# Editing a nanobody against the acetolactate synthase small subunit

The target is the acetolactate synthase small subunit from Permianibacter.

Target sequence: MESVMFLTVRNNEGALERLLRVTRHRGFAVQSLQVQNSRSQDIYDVTLRLTGERATENLSRQLGKLVDVMSVNAVAEPMLLRSAV

Starting nanobody binder, numbered sequentially: QVQLQESGGGLVQAGGSLRLSCAASGSISSSYLMGWYRQAPGKQREFVAISFGSTTIYAGSVKGRFTISRDNAKNTVYLQMNSLEPEDTAVYYCNVARRFDQYWGQGTQVTVSA

Here is the predicted structure of the unmutated complex.
Amino acid sequence: MESVMFLTVRNNEGALERLLRVTRHRGFAVQSLQVQNSRSQDIYDVTLRLTGERATENLSRQLGKLVDVMSVNAVAEPMLLRSAV
Amino acid sequence: QVQLQESGGGLVQAGGSLRLSCAASGSISSSYLMGWYRQAPGKQREFVAISFGSTTIYAGSVKGRFTISRDNAKNTVYLQMNSLEPEDTAVYYCNVARRFDQYWGQGTQVTVSA
Repeated sequence: MESVMFLTVRNNEGALERLLRVTRHRGFAVQSLQVQNSRSQDIYDVTLRLTGERATENLSRQLGKLVDVMSVNAVAEPMLLRSAV
Repeated sequence: QVQLQESGGGLVQAGGSLRLSCAASGSISSSYLMGWYRQAPGKQREFVAISFGSTTIYAGSVKGRFTISRDNAKNTVYLQMNSLEPEDTAVYYCNVARRFDQYWGQGTQVTVSA
């Protein structure tokens, strides 16, 4: 199952490292990580593409508990073969 | 509380184009993430396009045909849909997310005939 997570993350020292550590600890493989400074330079806009065997709701809650994380939104990619009913 | 109003849906022949609009009202003008989802009859709602910061993301099935854009001054997001196919027939929903809150529009029907 592939998912994309969109996060806004405060640019604190170690923030990206903590985000990735939680993600891996919860059993998700990171396929890609895109990070850009937002217009305010103090905030990262993060796009995280993941694979895993479970839905991302628990991961979203855990990432949202990080002091660095200001928002979390997750989207599952369309399922090509599952829609062939 | 945020109200979202979609417009621009309708009936179109395959190969045609439509442009959807979604205007956000109220106090949501500082929202970061705006996007479009769709739901065909008997199927789950699926992601179509998202605008987040300087990033745009498209579902594989629409990449190259659909373009999301936004006018931040008007808190409006657009979806330009080109080369429409019957499989694009669905109710299209606007979504705005800020922090941990999500807001949805009522949906606009897009029907693509052969």

All structures here, and all verdicts on binding, are computed rather than measured.

## Leucine 33 to proline, serine 54 to glutamate, arginine 99 to glycine

Q: The starting binder has no reliable placement on the target. Do these edits, one in each binding loop, improve binding?

A: Yes, predicted binding goes up, and all three are kept. Binder Pro33 rests against target Phe6 and Asn73, while binder Glu54 grazes target Gln36 and Asp45. The backbone of binder Gly99 hydrogen-bonds to target Asn73 and the Ala74 backbone. Glycine may let the chains approach closely, but no edit can be credited alone.

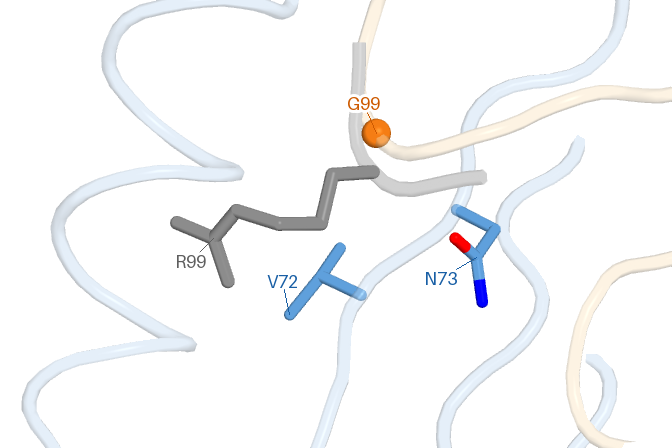
Arginine 99 to glycine near target Val72 and Asn73, with the old binder overlaid on the new pose (old side chain gray, new orange, target blue). Only one of the repeated predictions is pictured each time, with dashes for its possible hydrogen bonds; only those that persist from model to model count as bonds in the text.

## Proline 33 to glutamine, threonine 55 to histidine, tyrosine 58 to glutamate

Q: Binder Pro33 meets target Phe6 and Asn73, binder Thr55 brushes target Gln34 and Thr47, and binder Tyr58 pairs backbones with target Val85. Does this variant tighten or loosen the complex?

A: It loosens the modelled complex and is dropped. With no dependable pose, contacts cannot show which edit is responsible.

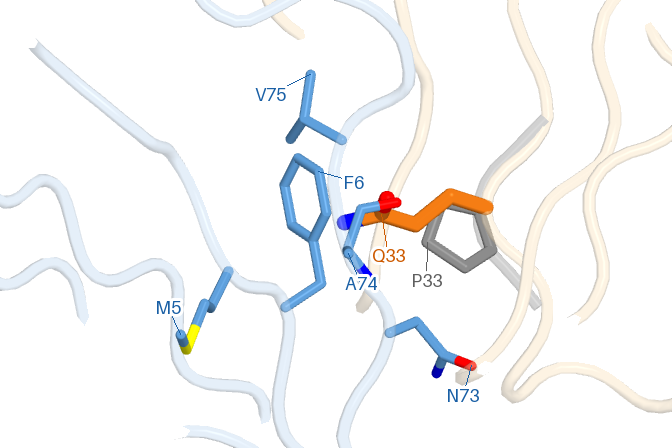
Proline 33 to glutamine, overlaid on the earlier pose, near target Phe6, Asn73 and Val75.

## Glycine 53 to tyrosine, alanine 97 to tryptophan

Q: Binder Gly53 lightly touches target Asp45, and binder Ala97 just reaches target Asn73 and Ala74. True or false: these edits weaken binding.

A: True, predicted binding is far weaker, and the variant is discarded. It has no convincing placement, perhaps because one or both large rings cannot fit.

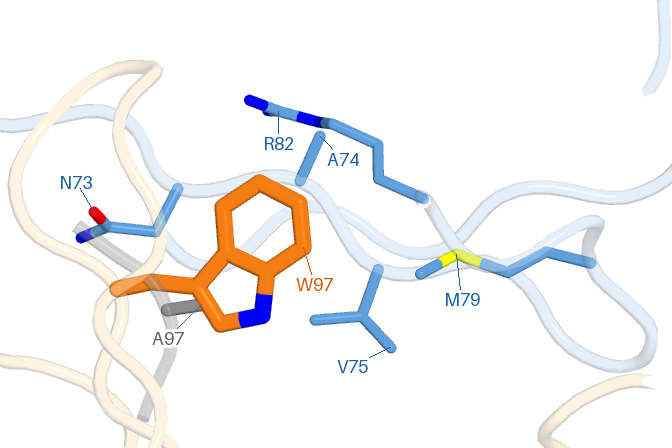
Alanine 97 to tryptophan near target Asn73, Ala74, Val75 and Met79.

## Alanine 97 to isoleucine

Q: Binder Ala97, in CDR3, only skims target Asn73 and Ala74. Does the binder do better with isoleucine?

A: Yes, far better in the prediction, making this the best design so far. Binder Ile97 nestles against target Phe6, Asn73 and Val75, probably filling a largely hydrophobic space that alanine leaves open. Some contacts elsewhere are lost, but binder Glu54 now meets target Ser38 and hydrogen-bonds to the target's Arg39 backbone.

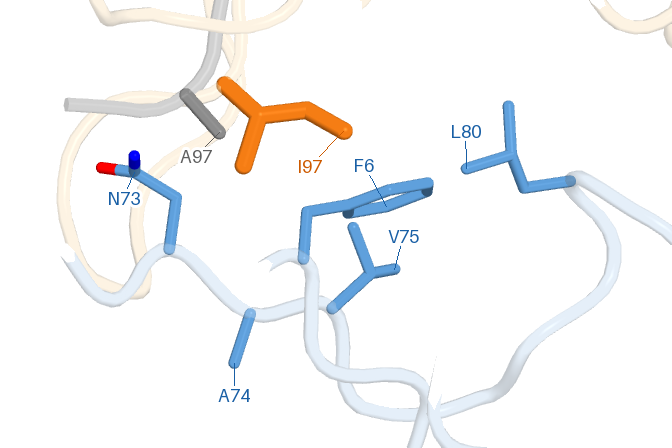
Alanine 97 to isoleucine near target Phe6, Asn73 and Val75.

## Glycine 99 to isoleucine

Q: The backbone of binder Gly99 hydrogen-bonds to target Asn73 and Ala74. What is the likely effect of isoleucine here?

A: A loss in binding is predicted, so glycine stays. The same hydrogen bonds persist, leaving the loss unexplained by contacts. A branched residue may strain the loop.

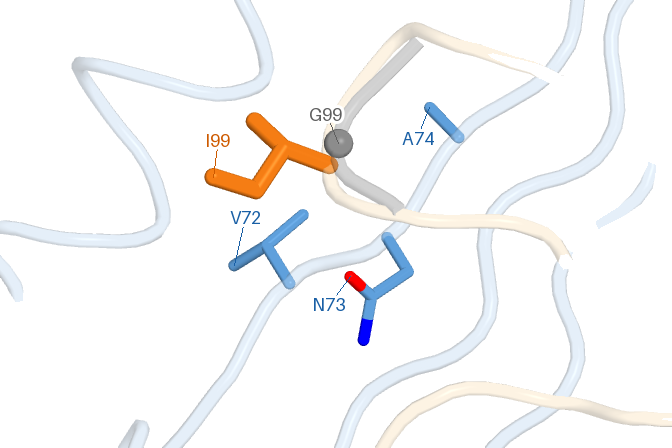
Glycine 99 to isoleucine beside target Val72, Asn73 and Ala74.

## Phenylalanine 52 to methionine

Q: Binder Phe52, in CDR2, lies against target Phe6, Asp45 and Val46. Does this variant hold the target more firmly than the best design so far?

A: No, less firmly in the model, so phenylalanine stays. Binder Met52 keeps target Phe6 and Asp45 but loses Val46, and binder Thr55 stops packing against target Asp45. A flat, rigid ring probably fills this site better than a flexible chain.

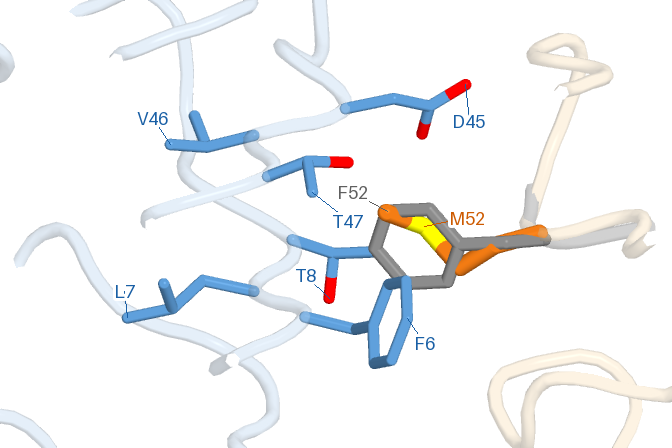
Phenylalanine 52 to methionine near target Phe6, Asp45 and Val46.

## Tyrosine 58 to phenylalanine, alanine 59 to serine

Q: Binder Tyr58 grazes target Ala84, and binder Ala59 grazes target Ser83 and Ala84. Do these edits improve binding?

A: No, predicted binding stays about the same, and neither is kept. Binder Phe58 makes a backbone hydrogen bond with target Val85, while binder Ser59 keeps the same faint contacts. The hydroxyl groups exchanged here seem to matter little.

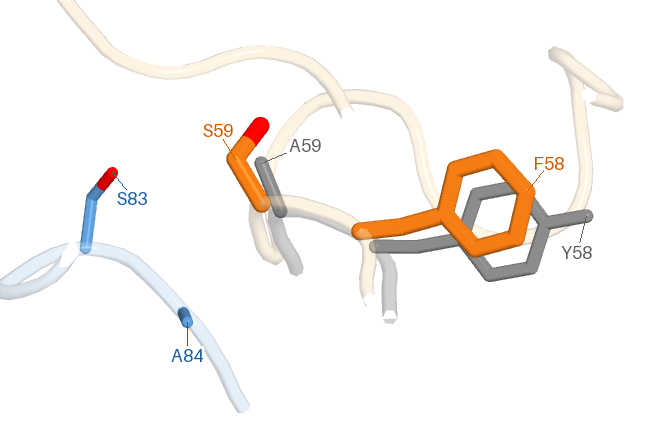
Tyrosine 58 to phenylalanine and alanine 59 to serine beside target Ser83 and Ala84.

## Proline 33 to leucine, glycine 53 to phenylalanine

Q: Binder Pro33 sits against target Phe6 and Asn73, and binder Gly53 brushes target Asp45. Do these edits tighten or loosen the complex?

A: They loosen the computed complex and are set aside. Binder Leu33 keeps proline's partners, and binder Phe53 reaches target Thr8, Ser38, Ile43 and Asp45. However, binder Phe52 and Thr55 lose their packing against target Asp45, suggesting that the new ring displaces its neighbors.

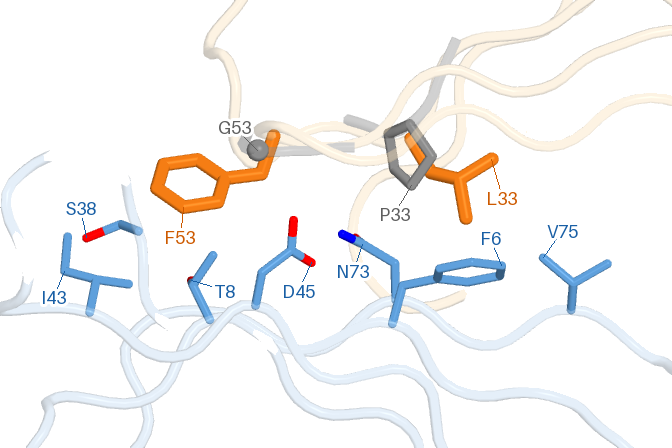
Proline 33 to leucine and glycine 53 to phenylalanine near target Phe6, Ile43, Asp45 and Asn73.

## Isoleucine 97 to phenylalanine, glycine 99 to leucine

Q: Binder Ile97 contacts target Phe6, Asn73 and Val75, and binder Gly99 hydrogen-bonds to target Asn73 and Ala74. True or false: this variant binds more weakly.

A: True, it is predicted to be far weaker and is dropped. The pose shifts, binder Phe97 misses target Phe6, and binder Leu99 loses the backbone hydrogen bonds. The combined bulk probably pushes CDR3 out of alignment with the target strand.

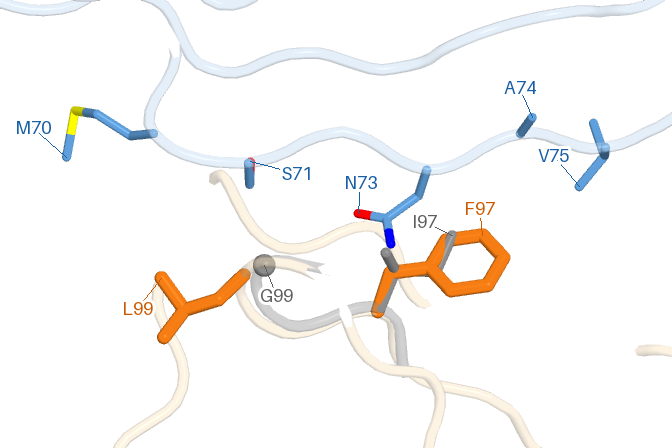
Isoleucine 97 to phenylalanine and glycine 99 to leucine near target Asn73, Ala74 and Val75, with the old binder overlaid on the new pose.

## Glutamate 54 to glycine, isoleucine 97 to serine

Q: Binder Glu54 engages target Ser38, Arg39 and Asp45, while binder Ile97 meets target Phe6, Asn73 and Val75. Is binding better with these smaller residues?

A: No, it is computed to be worse, and neither is kept. Binder Gly54 only skims target Gln36 and Asp45, and binder Thr55 loses its hold on that aspartate. Binder Ser97 hydrogen-bonds to the target's Ala74 backbone, which apparently cannot offset the combined losses.

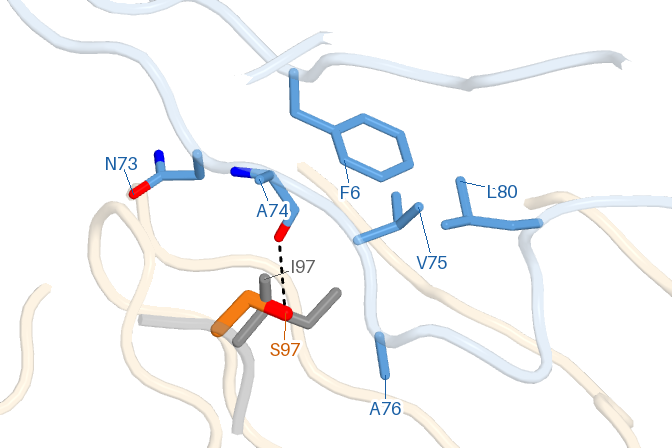
Isoleucine 97 to serine near target Phe6, Asn73, Ala74 and Val75.

## Serine 31 to threonine

Q: Binder Ser31, in CDR1, lightly touches target Ser71 and Asn73. What is threonine likely to do?

A: No real change is predicted, so serine stays. Binder Thr31 adds only a glancing contact with target Thr8, so its extra methyl group probably buries little surface.

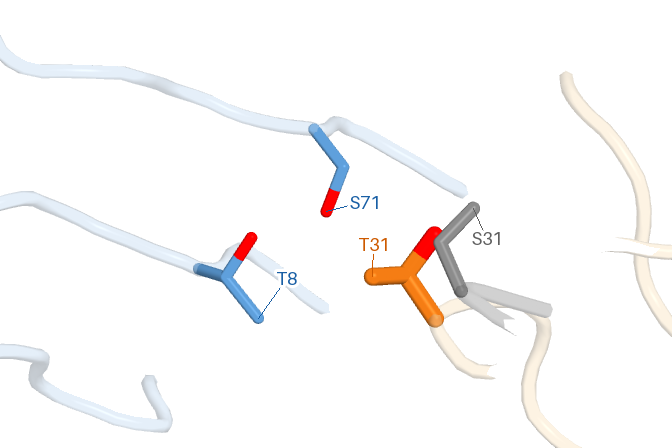
Serine 31 to threonine beside target Thr8 and Ser71.

## Serine 31 to asparagine

Q: Binder Ser31 still just reaches target Ser71 and Asn73. Does asparagine leave the target more firmly bound?

A: No, about as firmly in the model, and serine again stays. Binder Asn31 rests against target Thr8 and Ser71, and its backbone hydrogen-bonds to target Asn73. The cost of stripping water from the amide may cancel any benefit.

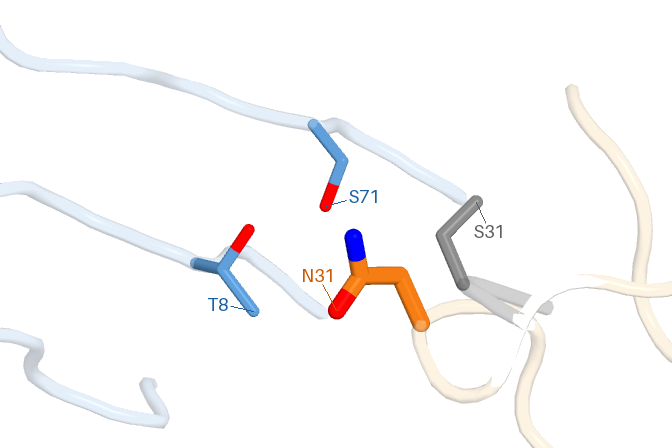
Serine 31 to asparagine beside target Thr8 and Ser71.

## Tyrosine 32 to leucine, isoleucine 50 to tyrosine, tyrosine 58 to serine

Q: Binder Ile50 leans on target Phe6, while binder Tyr32 and Tyr58 graze target Asn73 and Ala84, respectively. Do these edits improve binding?

A: No, predicted binding falls, and the variant is dropped. Each edited position keeps its partner, but binder Thr55 loses its hydrogen bonds and packing with target Asp45. That indirect disturbance may explain the loss.

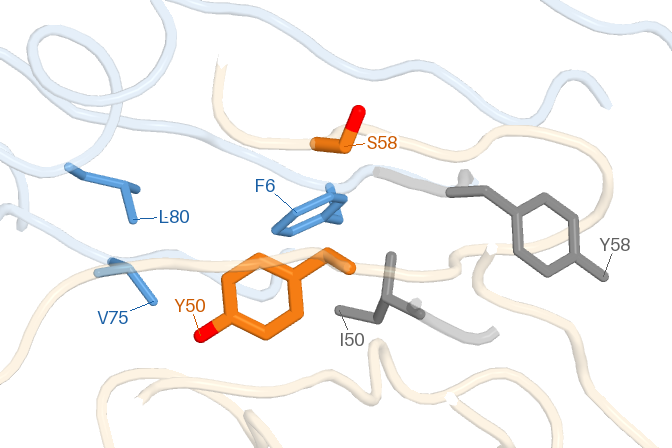
Isoleucine 50 to tyrosine and tyrosine 58 to serine, with target Phe6, Val75 and Leu80.

## Tyrosine 32 to asparagine, isoleucine 97 to alanine, arginine 98 to leucine

Q: Binder Tyr32 and Arg98 brush target Asn73, and binder Ile97 lies against target Phe6, Asn73 and Val75. Does this variant tighten or loosen the complex?

A: It loosens the modelled complex and is discarded. Binder Asn32 hydrogen-bonds to target Asn73, which binder Leu98 only grazes. Binder Ala97 gives up isoleucine's packing, and binder Thr55 loses its grip on target Asp45. Both are plausible causes.

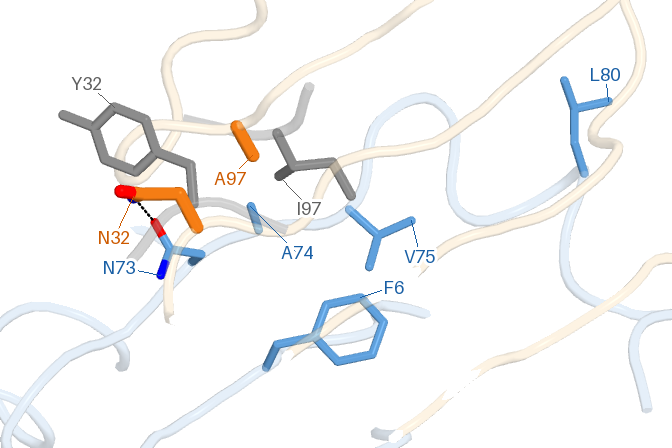
Isoleucine 97 to alanine and tyrosine 32 to asparagine near target Phe6, Asn73 and Val75.

## Tyrosine 32 to asparagine, phenylalanine 100 to leucine

Q: Binder Tyr32 skims target Asn73, and binder Phe100 contacts target Ala74 and the target's helical Glu57 and Ser60. True or false: these edits weaken binding.

A: False, predicted binding strengthens, and this becomes the best design so far. Binder Asn32 hydrogen-bonds to target Asn73, while binder Leu100 packs against target Glu57 alone. The new bond or an easier fit beside the helix could contribute, but neither edit is tested alone.

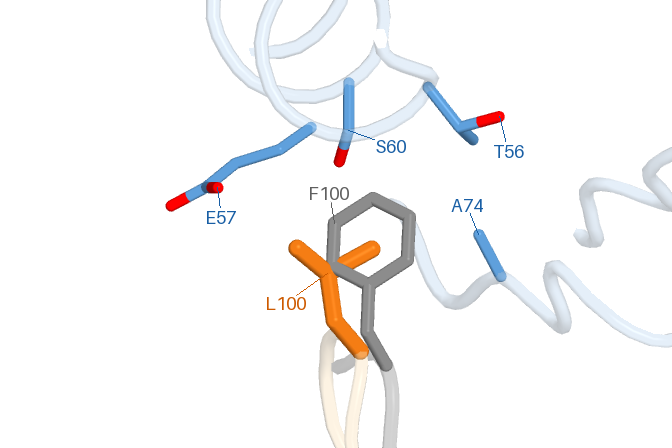
Phenylalanine 100 to leucine near target Glu57, Ser60 and Ala74.

## Phenylalanine 52 to arginine

Q: Binder Phe52 covers target Phe6, Asp45 and Val46. Is binding better with arginine?

A: No, it is predicted to be far worse, so phenylalanine stays. Binder Arg52 still meets target Phe6 and Asp45 and hydrogen-bonds to the backbones of target Leu7 and Val46. However, binder Glu54 loses contacts with target Ser38, Arg39 and Asp45. Burying a charge and unsettling CDR2 probably cost more than the new bonds repay.

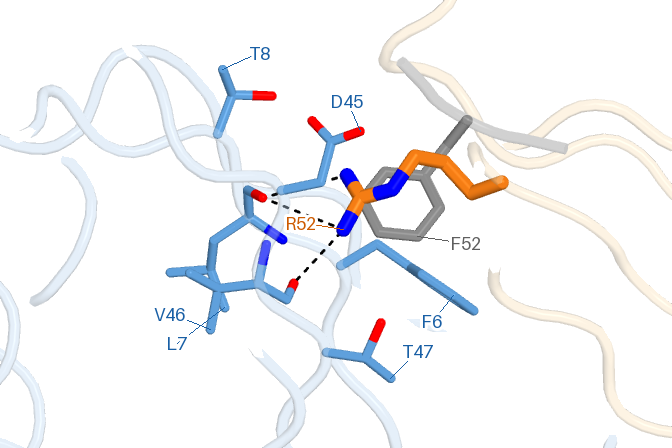
Phenylalanine 52 to arginine near target Phe6, Leu7, Asp45 and Val46.

## Asparagine 32 to histidine

Q: Binder Asn32 hydrogen-bonds to target Asn73. What is the likely effect of histidine?

A: Binding is expected to stay about the same, and asparagine remains. Binder His32 merely brushes target Asn73, while binder Gln102 gains a hydrogen bond to target Glu77. The lost bond may matter little, or the new one may compensate.

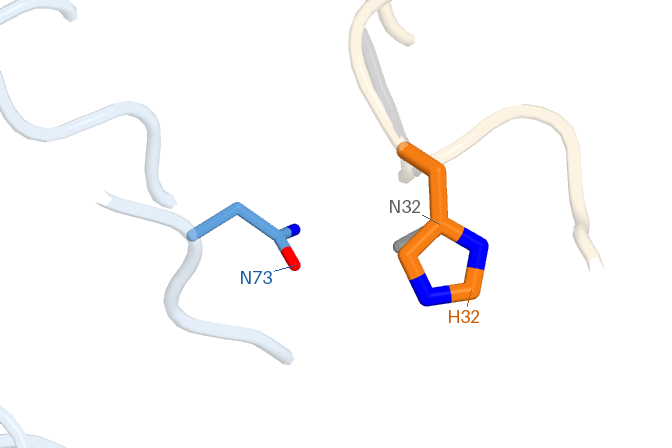
Asparagine 32 to histidine beside target Asn73.

## The best design overall

The best design carries tyrosine 32 to asparagine, leucine 33 to proline, serine 54 to glutamate, alanine 97 to isoleucine, arginine 99 to glycine and phenylalanine 100 to leucine. Its interface is modelled with confidence, and its predicted binding is far better than the starting binder's.

Final sequence: QVQLQESGGGLVQAGGSLRLSCAASGSISSSNPMGWYRQAPGKQREFVAISFGETTIYAGSVKGRFTISRDNAKNTVYLQMNSLEPEDTAVYYCNVIRGLDQYWGQGTQVTVSA

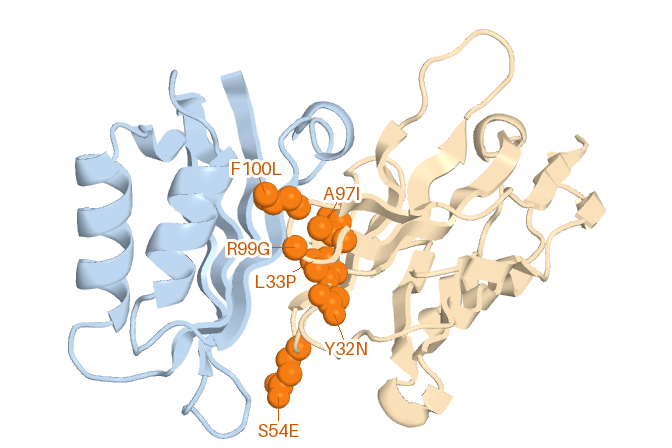
The final complex, with the target pale blue, the binder pale orange and side chains that differ from the start as orange spheres.

## What this target wants from a binder

The predictions favor a hydrophobic cluster around target Phe6, built from binder Pro33, Ile50, Phe52 and Ile97. The clearest evidence supports a medium-sized, branched side chain at binder position 97 and an aromatic ring at 52.

Around this core, they favor binder Gly99 bonding through its backbone to target Asn73 and Ala74, and binder Glu54 and Thr55 holding target Gln36, Arg39 and Asp45. Binder Asn32 and Leu100 are favored as a pair. The binder's framework residues Tyr37, Phe47 and Trp104 cover target Leu80, though no edit tests them.

Modest edits at binder positions 31, 58 and 59 appear neutral. The predictions discourage methionine or arginine at binder position 52, bulk at 99 and alanine at 97. Variants with large rings at binder positions 53 or 97 also fare worse, though always alongside another edit. Extra contacts tend not to raise predicted binding when they disturb CDR2's hold around target Asp45.